Scientist: The target is a PilZ domain-containing protein from bacteria.
Target sequence: MQRRIFQRIQVDFKVRYFCGDNAYNGTVTDLSENGMFIDTTIDFPFDSNFKLVLPLNDEVINVSAIIKRVVKSKGIYNGIGVELVNLPENYLQFVNKLRLT
Starting antibody Fv, heavy then light chain: VH: EVQLLESGGGLVQPGGSLRLSCAASGFSDDFDEMSWVRQAPGKGLEWVSAIFVFDDLAYYADSVKGRFTISRDNSKNTLYLQMNSLRAEDTAVYYCAKDTFGRTPFPFWGQGTLVTVSS VL: DIQMTQSPSSLSASVGDRVTITCRASQSIRNFLNWYQQKPGKAPKLLIYAASKLESGVPSRFSGSGSGTDFTLTISSLQPEDFATYYCQQDLIVPYTFGQGTKVEIK

In silico complex, binder last:
């Protein structure tokens, strides 16, 4: 068995996400079919569950995700890598459109 | 054309209740994120509450938690703020504000409705 | 909660002056900082979002700069219609707190 590594697409989208009792805004800086990187300074526990809202084109895409990576530089959090769960068809269609450009 | 129109303000005694409405028109989508922002006379802006498209999750400023409830009726394109146990410090003009597809903060504001809490 | 502190609370300036208003966040908010203009009796109007991006229809004499905790709104050549109160706001995390405001008066 091999785990396919999807090539990341550079993007610059606002995202809203929900974790615990808080709502956040962030920026997605790259994404693929199964993952995203979100620019944030907030320290989240590893394996935290997120709900994300992606207002892409004329759609709102609701996606669940789990933190798989935290990126730090000089002790400052620079972002989080998340793995997407139960990938909705509209998200996959959006990613496919990005790859065709 | 996008328009927001608040209503339901008025004079109420301390401990009383009011329900504010914000009628939204000119929107063709059903995934808006809406907030209430207030401004006491002669004072600055204070964010009060927001409701988000995802499961209608609702969030509140500490000053109003447990007393105010934000809700939405998508069939009427209307946002509500139920205000209970009103206090003098809740006296303010209340604005509703709307995000654009969750991308820019509050490019759309209503005209505001005045709530006065006085004996 | 993230506190937003503006300086100065008020200022007076002449038409044509360069005006600078500052805003400080109590913790890093990256570029999740917005600026609004409010005239008496009117709702606020969005000027700047993401610290430095100009909202559509806003004159180019307005600009925003900063990141992290320290932010600046600049009006490069003050016009009579710029008489207003200006607010910063963080939108990193709820509650989306506002600064206390800066009143700009034209001499």
């Amino acid at each position: 068995m091999q785990r396919r590594i999807f090539q990341r697409i550079q993007v610059d989208f606002k995202v809203r996400y929900f974790c615990g009792d808080n709502a956040y805004n962030g920026t997605v800086t790259d994404l693929s079919e199964n993952g995203m990187f979100i620019d944030t300074t907030i320290d989240f526990p590893f394996d935290s569950n997120f709900k994300l809202v992606l207002p892409l084109n004329d759609e709102v895409i609701n996606v669940s995700a789990i933190i798989k990576r935290v990126v730090k530089s000089k002790g400052i959090y620079n972002g989080i890598g998340v793995e997407l769960v139960n990938l909705p068809e509209n998200y996959l269609q959006f990613v496919n459109k990005l790859r065709l450009t | 054309e996008v328009q927001l129109l608040e209503s339901g303000g008025g004079l109420v005694q301390p401990g009383g209740s009011l329900r504010l409405s914000c009628a939204a028109s000119g929107f063709s989508d059903d995934f808006d994120e809406m907030s209430w922002v207030r401004q006491a006379p002669g004072k600055g802006l204070e964010w009060v509450s927001a409701i988000f498209v995802f499961d209608d999750l609702a969030y509140y400023a500490d000053s109003v938690k447990g007393r105010f409830t934000i809700s939405r009726d998508n069939s009427k394109n209307t946002l509500y703020l139920q205000m209970n146990s009103l206090r003098a410090e809740d006296t303010a003009v209340y604005y509703c504000a709307k995000d654009t597809f969750g991308r820019t903060p509050f490019p759309f504001w209503g005209q505001g409705t005045l709530v006065t809490v006085s004996s | 909660d993230i506190q937003m502190t503006q300086s100065p609370s008020s200022l007076s300036a002449s038409v044509g002056d360069r005006v600078t208003i500052t805003c400080r966040a109590s913790q890093s908010i990256r570029n999740f900082l917005n600026w609004y203009q409010q005239k008496p009796g009117k709702a606020p109007k969005l000027l700047i979002y993401a610290a430095s991006k100009l909202e559509s229809g806003v004159p180019s004499r307005f600009s925003g700069s900063g990141s992290g905790t320290d932010f600046t709104l600049t009006i490069s050549s003050l016009q009579p219609e710029d008489f207003a109160t200006y607010y910063c706001q963080q939108d990193l995390i709820v509650p989306y707190t506002f600064g206390q405001g800066t009143k700009v008066e034209i001499k």
Numbers run sequentially along each chain. H: and L: mark the binder's residues.

Colleague: Every structure and outcome here is computed by a model, and no experiment has checked any of them.

Scientist: Round one makes two edits in CDR-H2, H:F54K and H:Y59N. In the starting design, H:F54 packs against the target's V53 and N62, while H:Y59 covers its F18, D21, N22 and A23. What happens?

Colleague: A large predicted loss, so the starting design remains the best design so far. The model can no longer place the binder with confidence, which leaves no new contacts to read. Both edits replace an aromatic ring with a polar or charged side chain, and losing that greasy surface may be the reason, though the pair can't be separated.

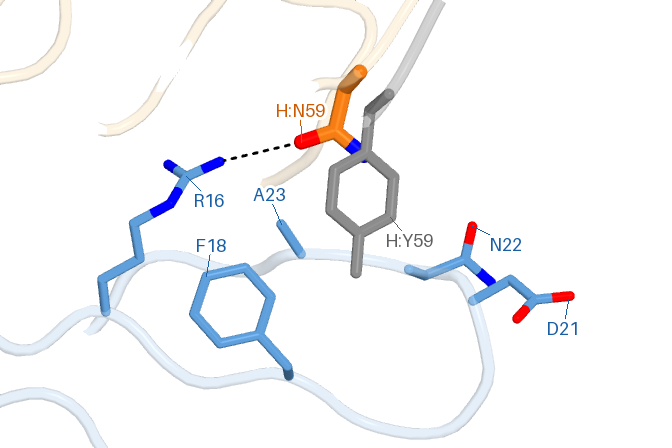
Close-up of H:Y59N with the target's R16, F18, D21, N22 and A23; the old side chain is gray, the new one orange and the target's residues blue. Only one of the repeated predictions is pictured each time, with dashes for its possible hydrogen bonds; only those that persist from model to model count as bonds in the text.

Scientist: The next round combines H:F52L and H:Y59F in CDR-H2 with L:F32Y in CDR-L1 and L:D91Y in CDR-L3. H:F52 lies on the target's R16, F18 and A23, and H:Y59 is as before. L:F32 packs on N25 and G26, and the backbone of L:D91 hydrogen-bonds to N25. Does the combination hold?

Colleague: It doesn't; this is another large predicted loss, and the starting design stays in front. Again the binder has no reliable placement, so the contacts can't say which of the four edits does the damage.

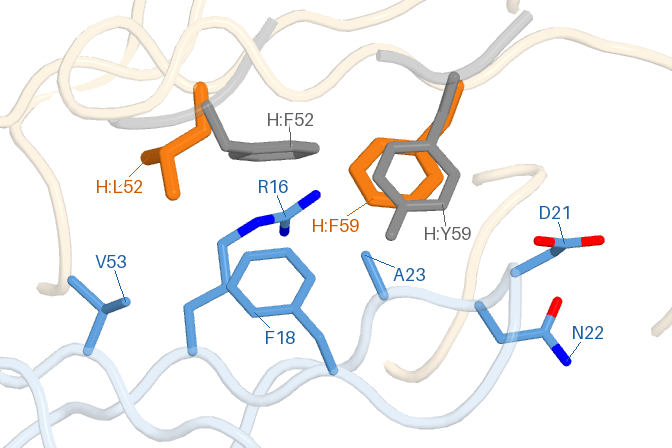
Close-up of H:Y59F and H:F52L with the target's R16, F18, D21, N22, A23 and V53.

Scientist: Now a single edit in CDR-L1, L:F32W, at the ring that sits on the target's N25 and G26. Which way does it go?

Colleague: It brings a predicted gain, and L:W32 is carried forward in the best design so far. The tryptophan keeps N25 and G26 and adds the target's K14. Its larger aromatic surface probably accounts for the extra reach.

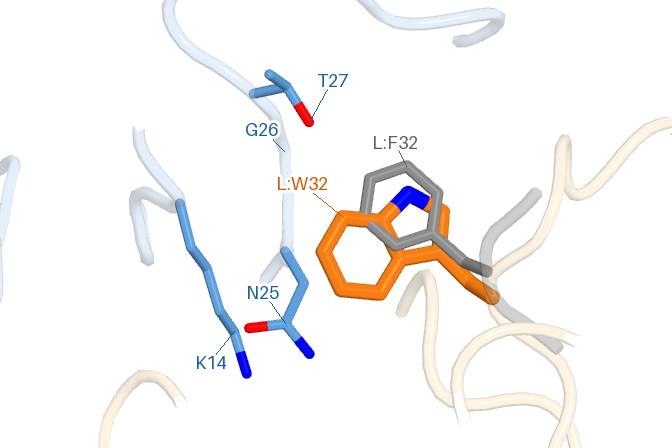
Close-up of L:F32W with the target's K14, N25, G26 and T27.

Scientist: Four edits next: H:F31S in CDR-H1, H:Y59D in CDR-H2, H:G102Y in CDR-H3 and L:D91Y in CDR-L3. H:F31 packs on the target's V60, H:Y59 on its F18, D21, N22 and A23. H:G102 only grazes K14 and P55, and L:D91 has its backbone bond to N25.

Colleague: The model predicts a large loss, and the best design so far is unchanged. H:S31 has little left of V60, and H:D59 keeps only slight contact with D21 and A23. H:Y102 still just grazes K14, while the backbone bond at L:91 survives. An acid beside the target's D21 is a likely problem, since like charges repel, but four edits share this result.

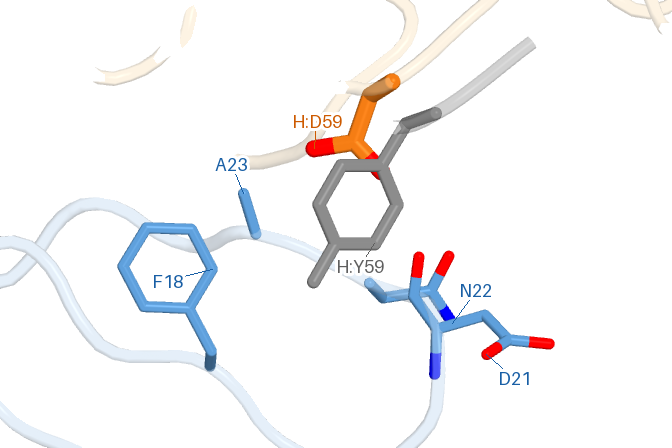
Close-up of H:Y59D with the target's F18, D21, N22 and A23.

Scientist: Then two edits in CDR-L3, L:L92N and L:V94I. L:L92 pairs backbone to backbone with the target's N25 and rests its side chain on I42. L:V94 pairs the same way with A23 and packs on N22 and A23. Is either change tolerated?

Colleague: Together they give a large predicted loss, so neither is kept. Both backbone pairings persist, but L:N92 no longer packs on I42 and L:I94 no longer packs on N22. Nearby, L:S28 loses its backbone bond to T41 and L:I93 its contact with N22. Polar asparagine is probably a poor partner for greasy I42; the share due to L:V94I is unknown.

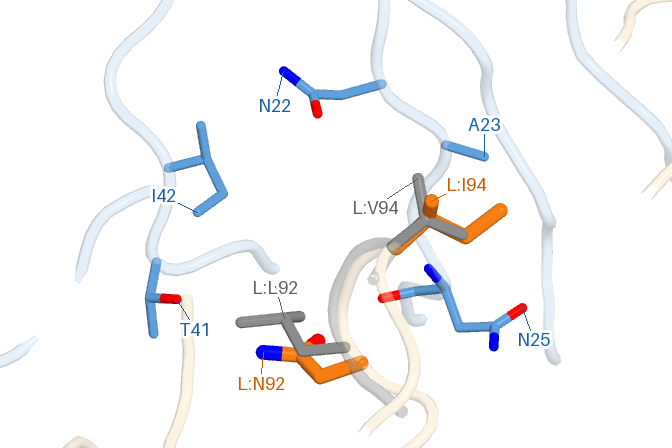
Close-up of L:L92N and L:V94I with the target's N22, A23, N25, T41 and I42.

Scientist: The following round has H:F54R, H:L57G and H:Y59W in CDR-H2, plus L:L92F in CDR-L3. H:F54 touches the target's V53 and N62, H:L57 its F18, H:Y59 the F18 to A23 patch, and L:L92 its I42. How does that score?

Colleague: As a predicted loss, and the best design so far stands. H:W59 keeps all of its predecessor's contacts, and L:F92 keeps I42 and adds Y24. But H:R54 and H:G57 make no steady contact, and a new salt bridge from H:D56 to K51 doesn't rescue the design. The loss of two hydrophobic side chains from CDR-H2 is the likelier cause.

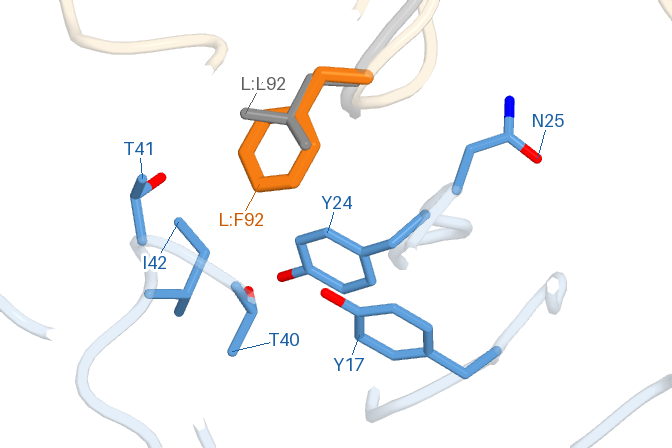
Close-up of L:L92F with the target's Y17, Y24, N25, T40, T41 and I42.

Scientist: What about L:W32R in CDR-L1 with L:I93S in CDR-L3? L:W32 packs on the target's K14, N25 and G26, and L:I93 on N22 and Y24.

Colleague: A large predicted loss, so both original residues stay. L:R32 holds only N25, and L:S93 only Y24. L:Y96 gains a hydrogen bond to N25, yet H:F101 in CDR-H3 drops its contacts with R16 and V53. A positive charge near the target's K14 is plausibly unwelcome, though the serine may contribute too.

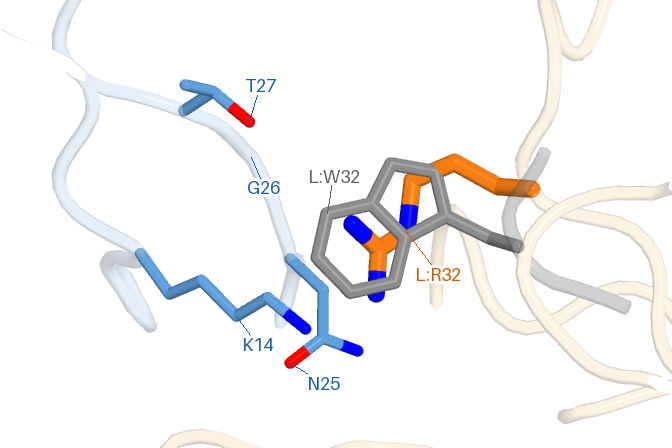
Close-up of L:W32R with the target's K14, N25, G26 and T27.

Scientist: One edit now, L:Y96H in CDR-L3, where the tyrosine only brushes the target's N25. Does it matter?

Colleague: There is no predicted change to speak of, and L:Y96 is retained. The histidine brushes N25 just as lightly. Elsewhere H:F54 picks up V60, while H:F101 loses V53 and L:V94 loses N22. With so little contact at position 96, a muted effect makes sense.

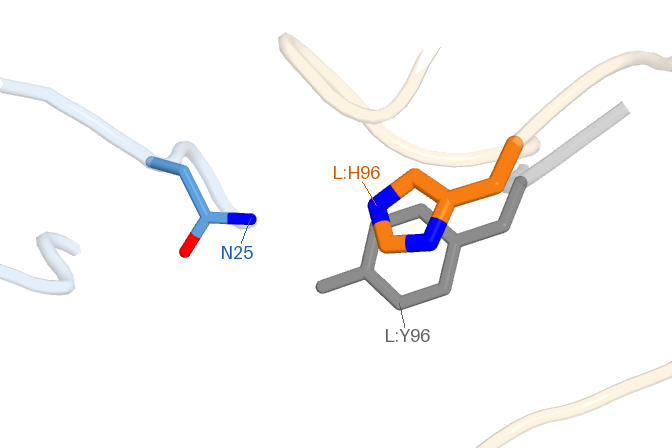
Close-up of L:Y96H with the target's N25.

Scientist: H:F52L comes back, this time alone. That phenylalanine in CDR-H2 spans the target's R16, F18 and A23.

Colleague: On its own it produces a predicted loss, and H:F52 remains in the best design so far. The leucine still packs on F18 but lets go of R16 and A23. Leucine is smaller and has no ring, so it probably covers too little here.

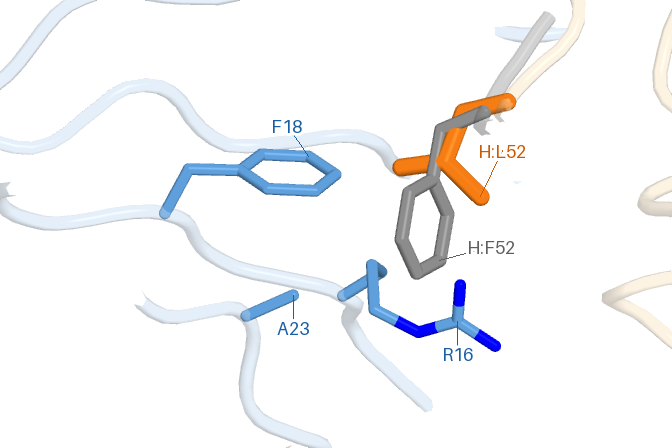
Close-up of H:F52L with the target's R16, F18 and A23.

Scientist: Next, H:F54H in CDR-H2 and L:L92S in CDR-L3. The first residue packs on the target's V53 and N62, the second on I42 beside its backbone pairing with N25.

Colleague: The pair gives a predicted loss and is dropped. H:H54 keeps V53 and gains F18 but loses N62. L:S92 keeps the backbone pairing and loses I42. Serine is small and polar, so it likely can't replace leucine's greasy contact, but the histidine may share the blame.

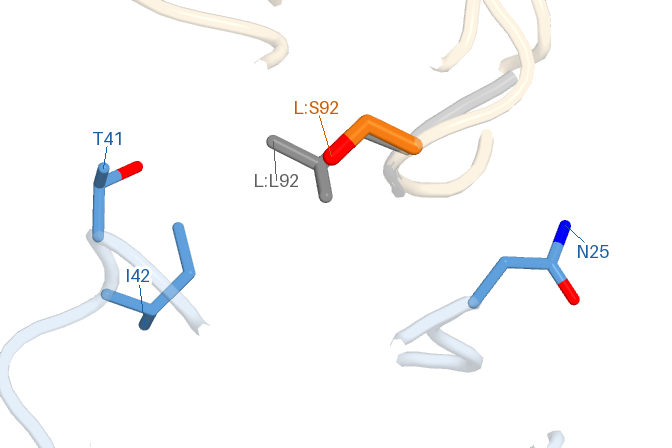
Close-up of L:L92S with the target's N25, T41 and I42.

Scientist: Then H:Y59F in CDR-H2 with H:D99E in CDR-H3. H:Y59 covers the target's F18, D21, N22 and A23, and H:D99 forms a salt bridge with R16. Both swaps are conservative; do they register?

Colleague: They do, as a predicted gain, and both go forward in the best design so far. H:F59 packs on the same four residues, and H:E99 keeps the salt bridge with R16. The listed contacts don't explain the improvement, nor do they show which edit brings it.

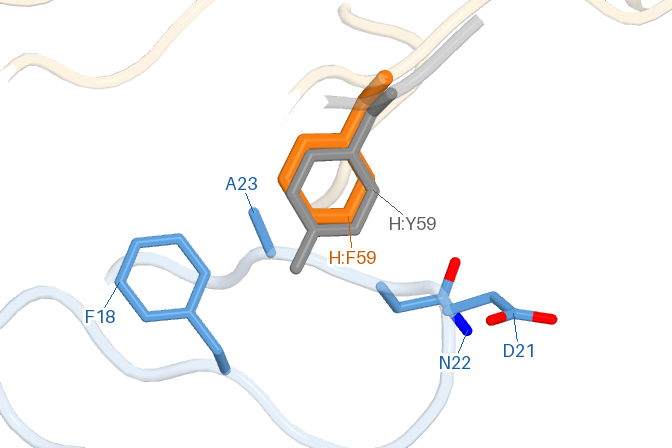
Close-up of H:Y59F with the target's F18, D21, N22 and A23.

Scientist: Four edits follow: H:E99N and H:G102S in CDR-H3, L:D91E and L:L92M in CDR-L3. H:E99 bridges to the target's R16, H:G102 grazes K14 and P55, L:D91 has its backbone bond to N25, and L:L92 packs on I42.

Colleague: Overall the round comes out level, with no clear predicted gain or loss, and none of the four is adopted. H:N99 loses the salt bridge, and H:S102 still only grazes K14. L:E91 and L:M92 keep their predecessors' contacts, and H:F101 adds L54. Methionine is hydrophobic like leucine, which fits its hold on I42.

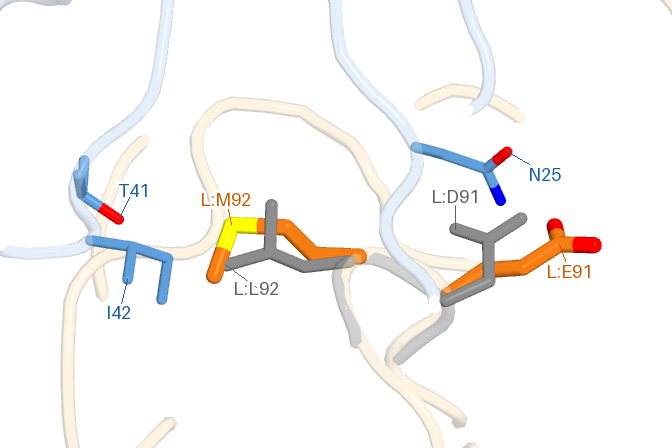
Close-up of L:L92M and L:D91E with the target's N25, T41 and I42.

Scientist: This round has H:F31L in CDR-H1, H:D55W in CDR-H2, and L:D91E and L:V94T in CDR-L3. H:F31 packs on the target's V60 and H:D55 makes a salt bridge with K51. L:D91 has its backbone bond to N25, and L:V94 packs on N22 and A23 beside its backbone pairing.

Colleague: Together they yield a predicted gain, and all four enter the best design so far. H:W55 gives up the salt bridge but packs on F18, K51, N62 and V63, and its side chain hydrogen-bonds to the backbone of L52. L:T94 keeps A23 and adds a side-chain bond to A23's backbone, plus a backbone bond to N22. L:E91 holds its bond, while H:L31 has no steady contact. The tryptophan's broad aromatic surface is a likely contributor, not a proven one.

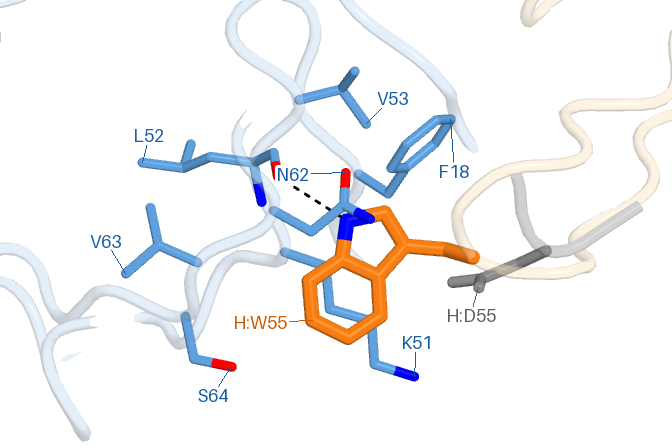
Close-up of H:D55W with the target's F18, K51, L52, V53, N62, V63 and S64.

Scientist: Now L:W32L in CDR-L1 and L:L92N in CDR-L3, touching the target's K14, N25 and G26 on one side and I42 on the other.

Colleague: A predicted loss, so both edits are rejected. L:L32 retains only N25, and L:N92 loses I42 while its backbone pairing remains. Leucine has less surface than tryptophan, and asparagine is polar; either could be responsible.

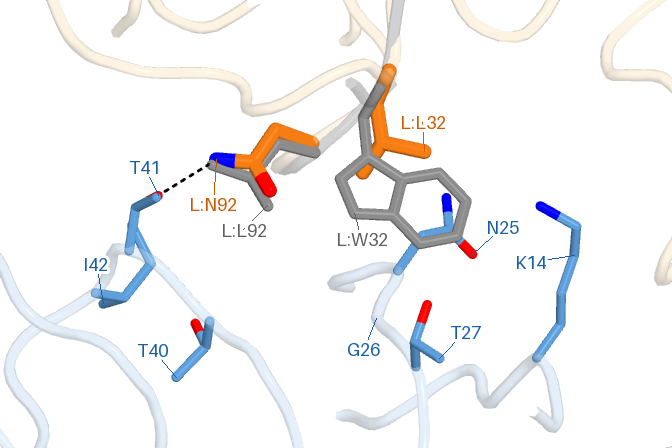
Close-up of L:L92N and L:W32L with the target's K14, N25, G26, T27, T40, T41 and I42.

Scientist: Four more: H:F54G and H:F59Y in CDR-H2, L:L92Y and L:I93P in CDR-L3. H:F54 now packs on the target's V53 and V60, H:F59 on F18 through A23, L:L92 on I42, and L:I93 on N22 and Y24. Could the tyrosine at L:92 help?

Colleague: It makes many contacts, yet the round is a predicted loss and the best design so far holds. L:Y92 packs on N25, T41 and I42 and hydrogen-bonds to T40 and T41. H:Y59 keeps its patch, but H:G54 is left with faint contact, L:P93 loses N22, and the H:E99 salt bridge to R16 disappears. Glycine has no side chain to fill the place of H:F54, a probable part of the cost.

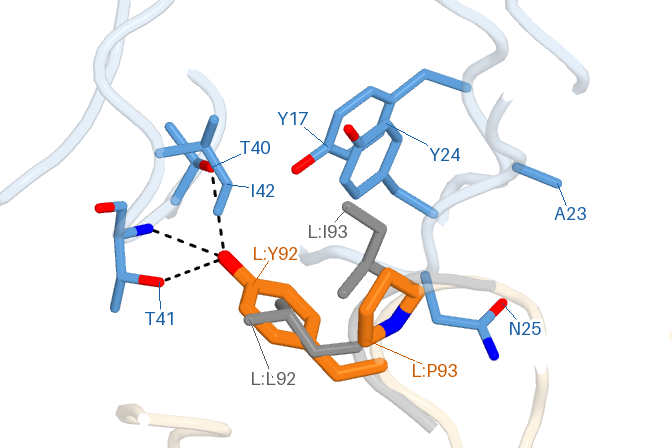
Close-up of L:L92Y and L:I93P with the target's Y17, A23, Y24, N25, T40, T41 and I42.

Scientist: Next come H:F52R in CDR-H2, L:S28D in CDR-L1, and L:L92Y and L:Y96W in CDR-L3. H:F52 packs on the target's R16, F18 and A23, L:S28 contacts T41, L:L92 packs on I42, and L:Y96 only brushes A23 and N25.

Colleague: The predictions show no real change, and the best design so far is kept. H:R52 packs on F18 and V53 but sits near R16, a like charge. L:D28 barely reaches T41, L:Y92 hydrogen-bonds to it, and L:W96 packs on A23. L:E91 gains a salt bridge with R16, while H:F54 loses V53 and V60. Gains and losses may offset each other, but the contacts can't settle that.

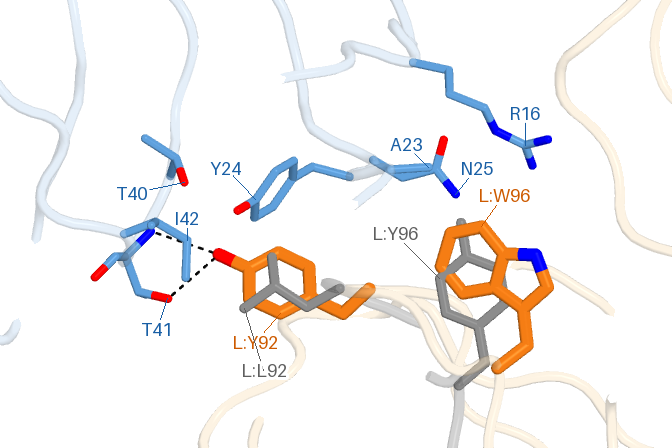
Close-up of L:L92Y and L:Y96W with the target's R16, A23, Y24, N25, T40, T41 and I42.

Scientist: And H:D32V in CDR-H1, H:W55Y in CDR-H2, H:F101M in CDR-H3 and L:T94Y in CDR-L3? H:D32 has no steady contact, and H:W55 and L:T94 are as described. H:F101 packs on the target's K14, V15, R16, V53, L54 and P55.

Colleague: A large predicted loss; none is kept. H:Y55 retains most of the tryptophan's contacts, including the bond to L52's backbone, but not V63. L:Y94 gains a hydrogen bond to R16, and H:V32 touches little. H:M101 barely meets P55 and V60, and the H:E99 salt bridge is gone. Replacing the ring at H:101 with a flexible, non-aromatic chain may well be costly, though no single edit is isolated.

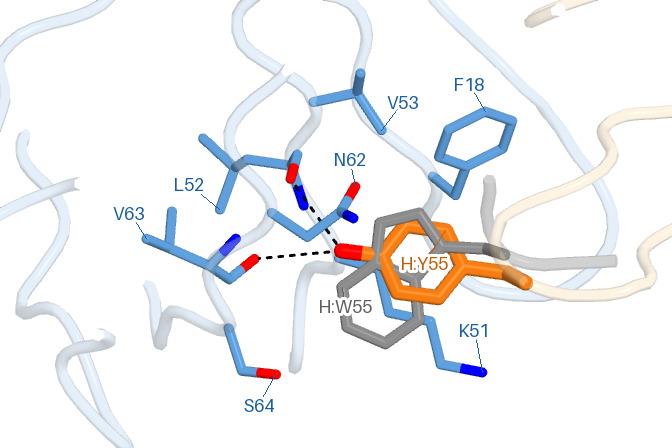
Close-up of H:W55Y with the target's F18, K51, L52, V53, N62, V63 and S64.

Scientist: So which design finishes as the overall best?

Colleague: The one that first carries H:W55. Against the start it has H:F31L, H:D55W, H:Y59F, H:D99E, L:F32W, L:D91E and L:V94T, and the predicted gain over the start is large.
Final design, heavy then light chain: VH: EVQLLESGGGLVQPGGSLRLSCAASGFSDDLDEMSWVRQAPGKGLEWVSAIFVFWDLAFYADSVKGRFTISRDNSKNTLYLQMNSLRAEDTAVYYCAKETFGRTPFPFWGQGTLVTVSS VL: DIQMTQSPSSLSASVGDRVTITCRASQSIRNWLNWYQQKPGKAPKLLIYAASKLESGVPSRFSGSGSGTDFTLTISSLQPEDFATYYCQQELITPYTFGQGTKVEIK

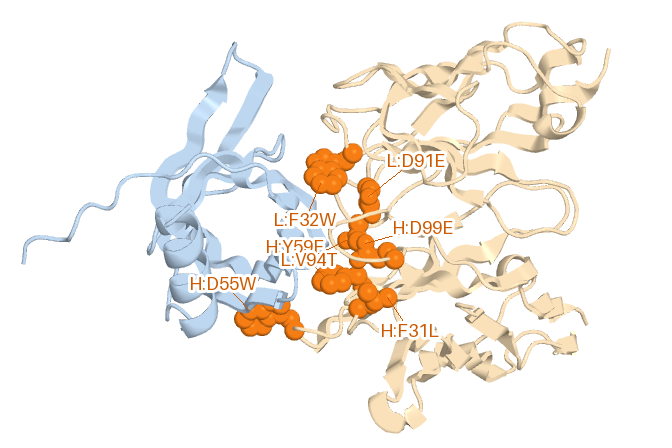
The whole final complex, with the target pale blue, the binder pale orange and the side chains that differ from the start as orange spheres.

Scientist: What does this target want from a binder?

Colleague: The predictions favor a broad hydrophobic and aromatic heavy-chain surface. Position H:59 needs an aromatic over F18, D21, N22 and A23: tyrosine, phenylalanine and tryptophan all keep that patch, while asparagine and aspartate appear only in large losses. H:F52 is worth keeping, since leucine alone costs affinity in the model; arginine passes only in a mixed round. At H:54, phenylalanine looks best, as lysine, arginine, histidine and glycine all sit in losing combinations. H:W55 and H:F101 add wide contact, with their individual shares unproven.

Scientist: And charge, and the light chain?

Colleague: An acid at H:99 suits the target's basic R16 and K14, but the level round with asparagine says it may not be essential. At L:32, tryptophan is favored over phenylalanine, and arginine near K14 looks risky. L:92 prefers a hydrophobic side chain on I42: leucine or methionine serves, asparagine and serine fall in losing rounds, and tyrosine is unresolved. Keep L:I93 on N22 and Y24, and the backbone pairings at L:92 and L:94 with N25 and A23. L:96 seems tolerant. Above all, avoid trading the buried greasy contacts for small or polar side chains.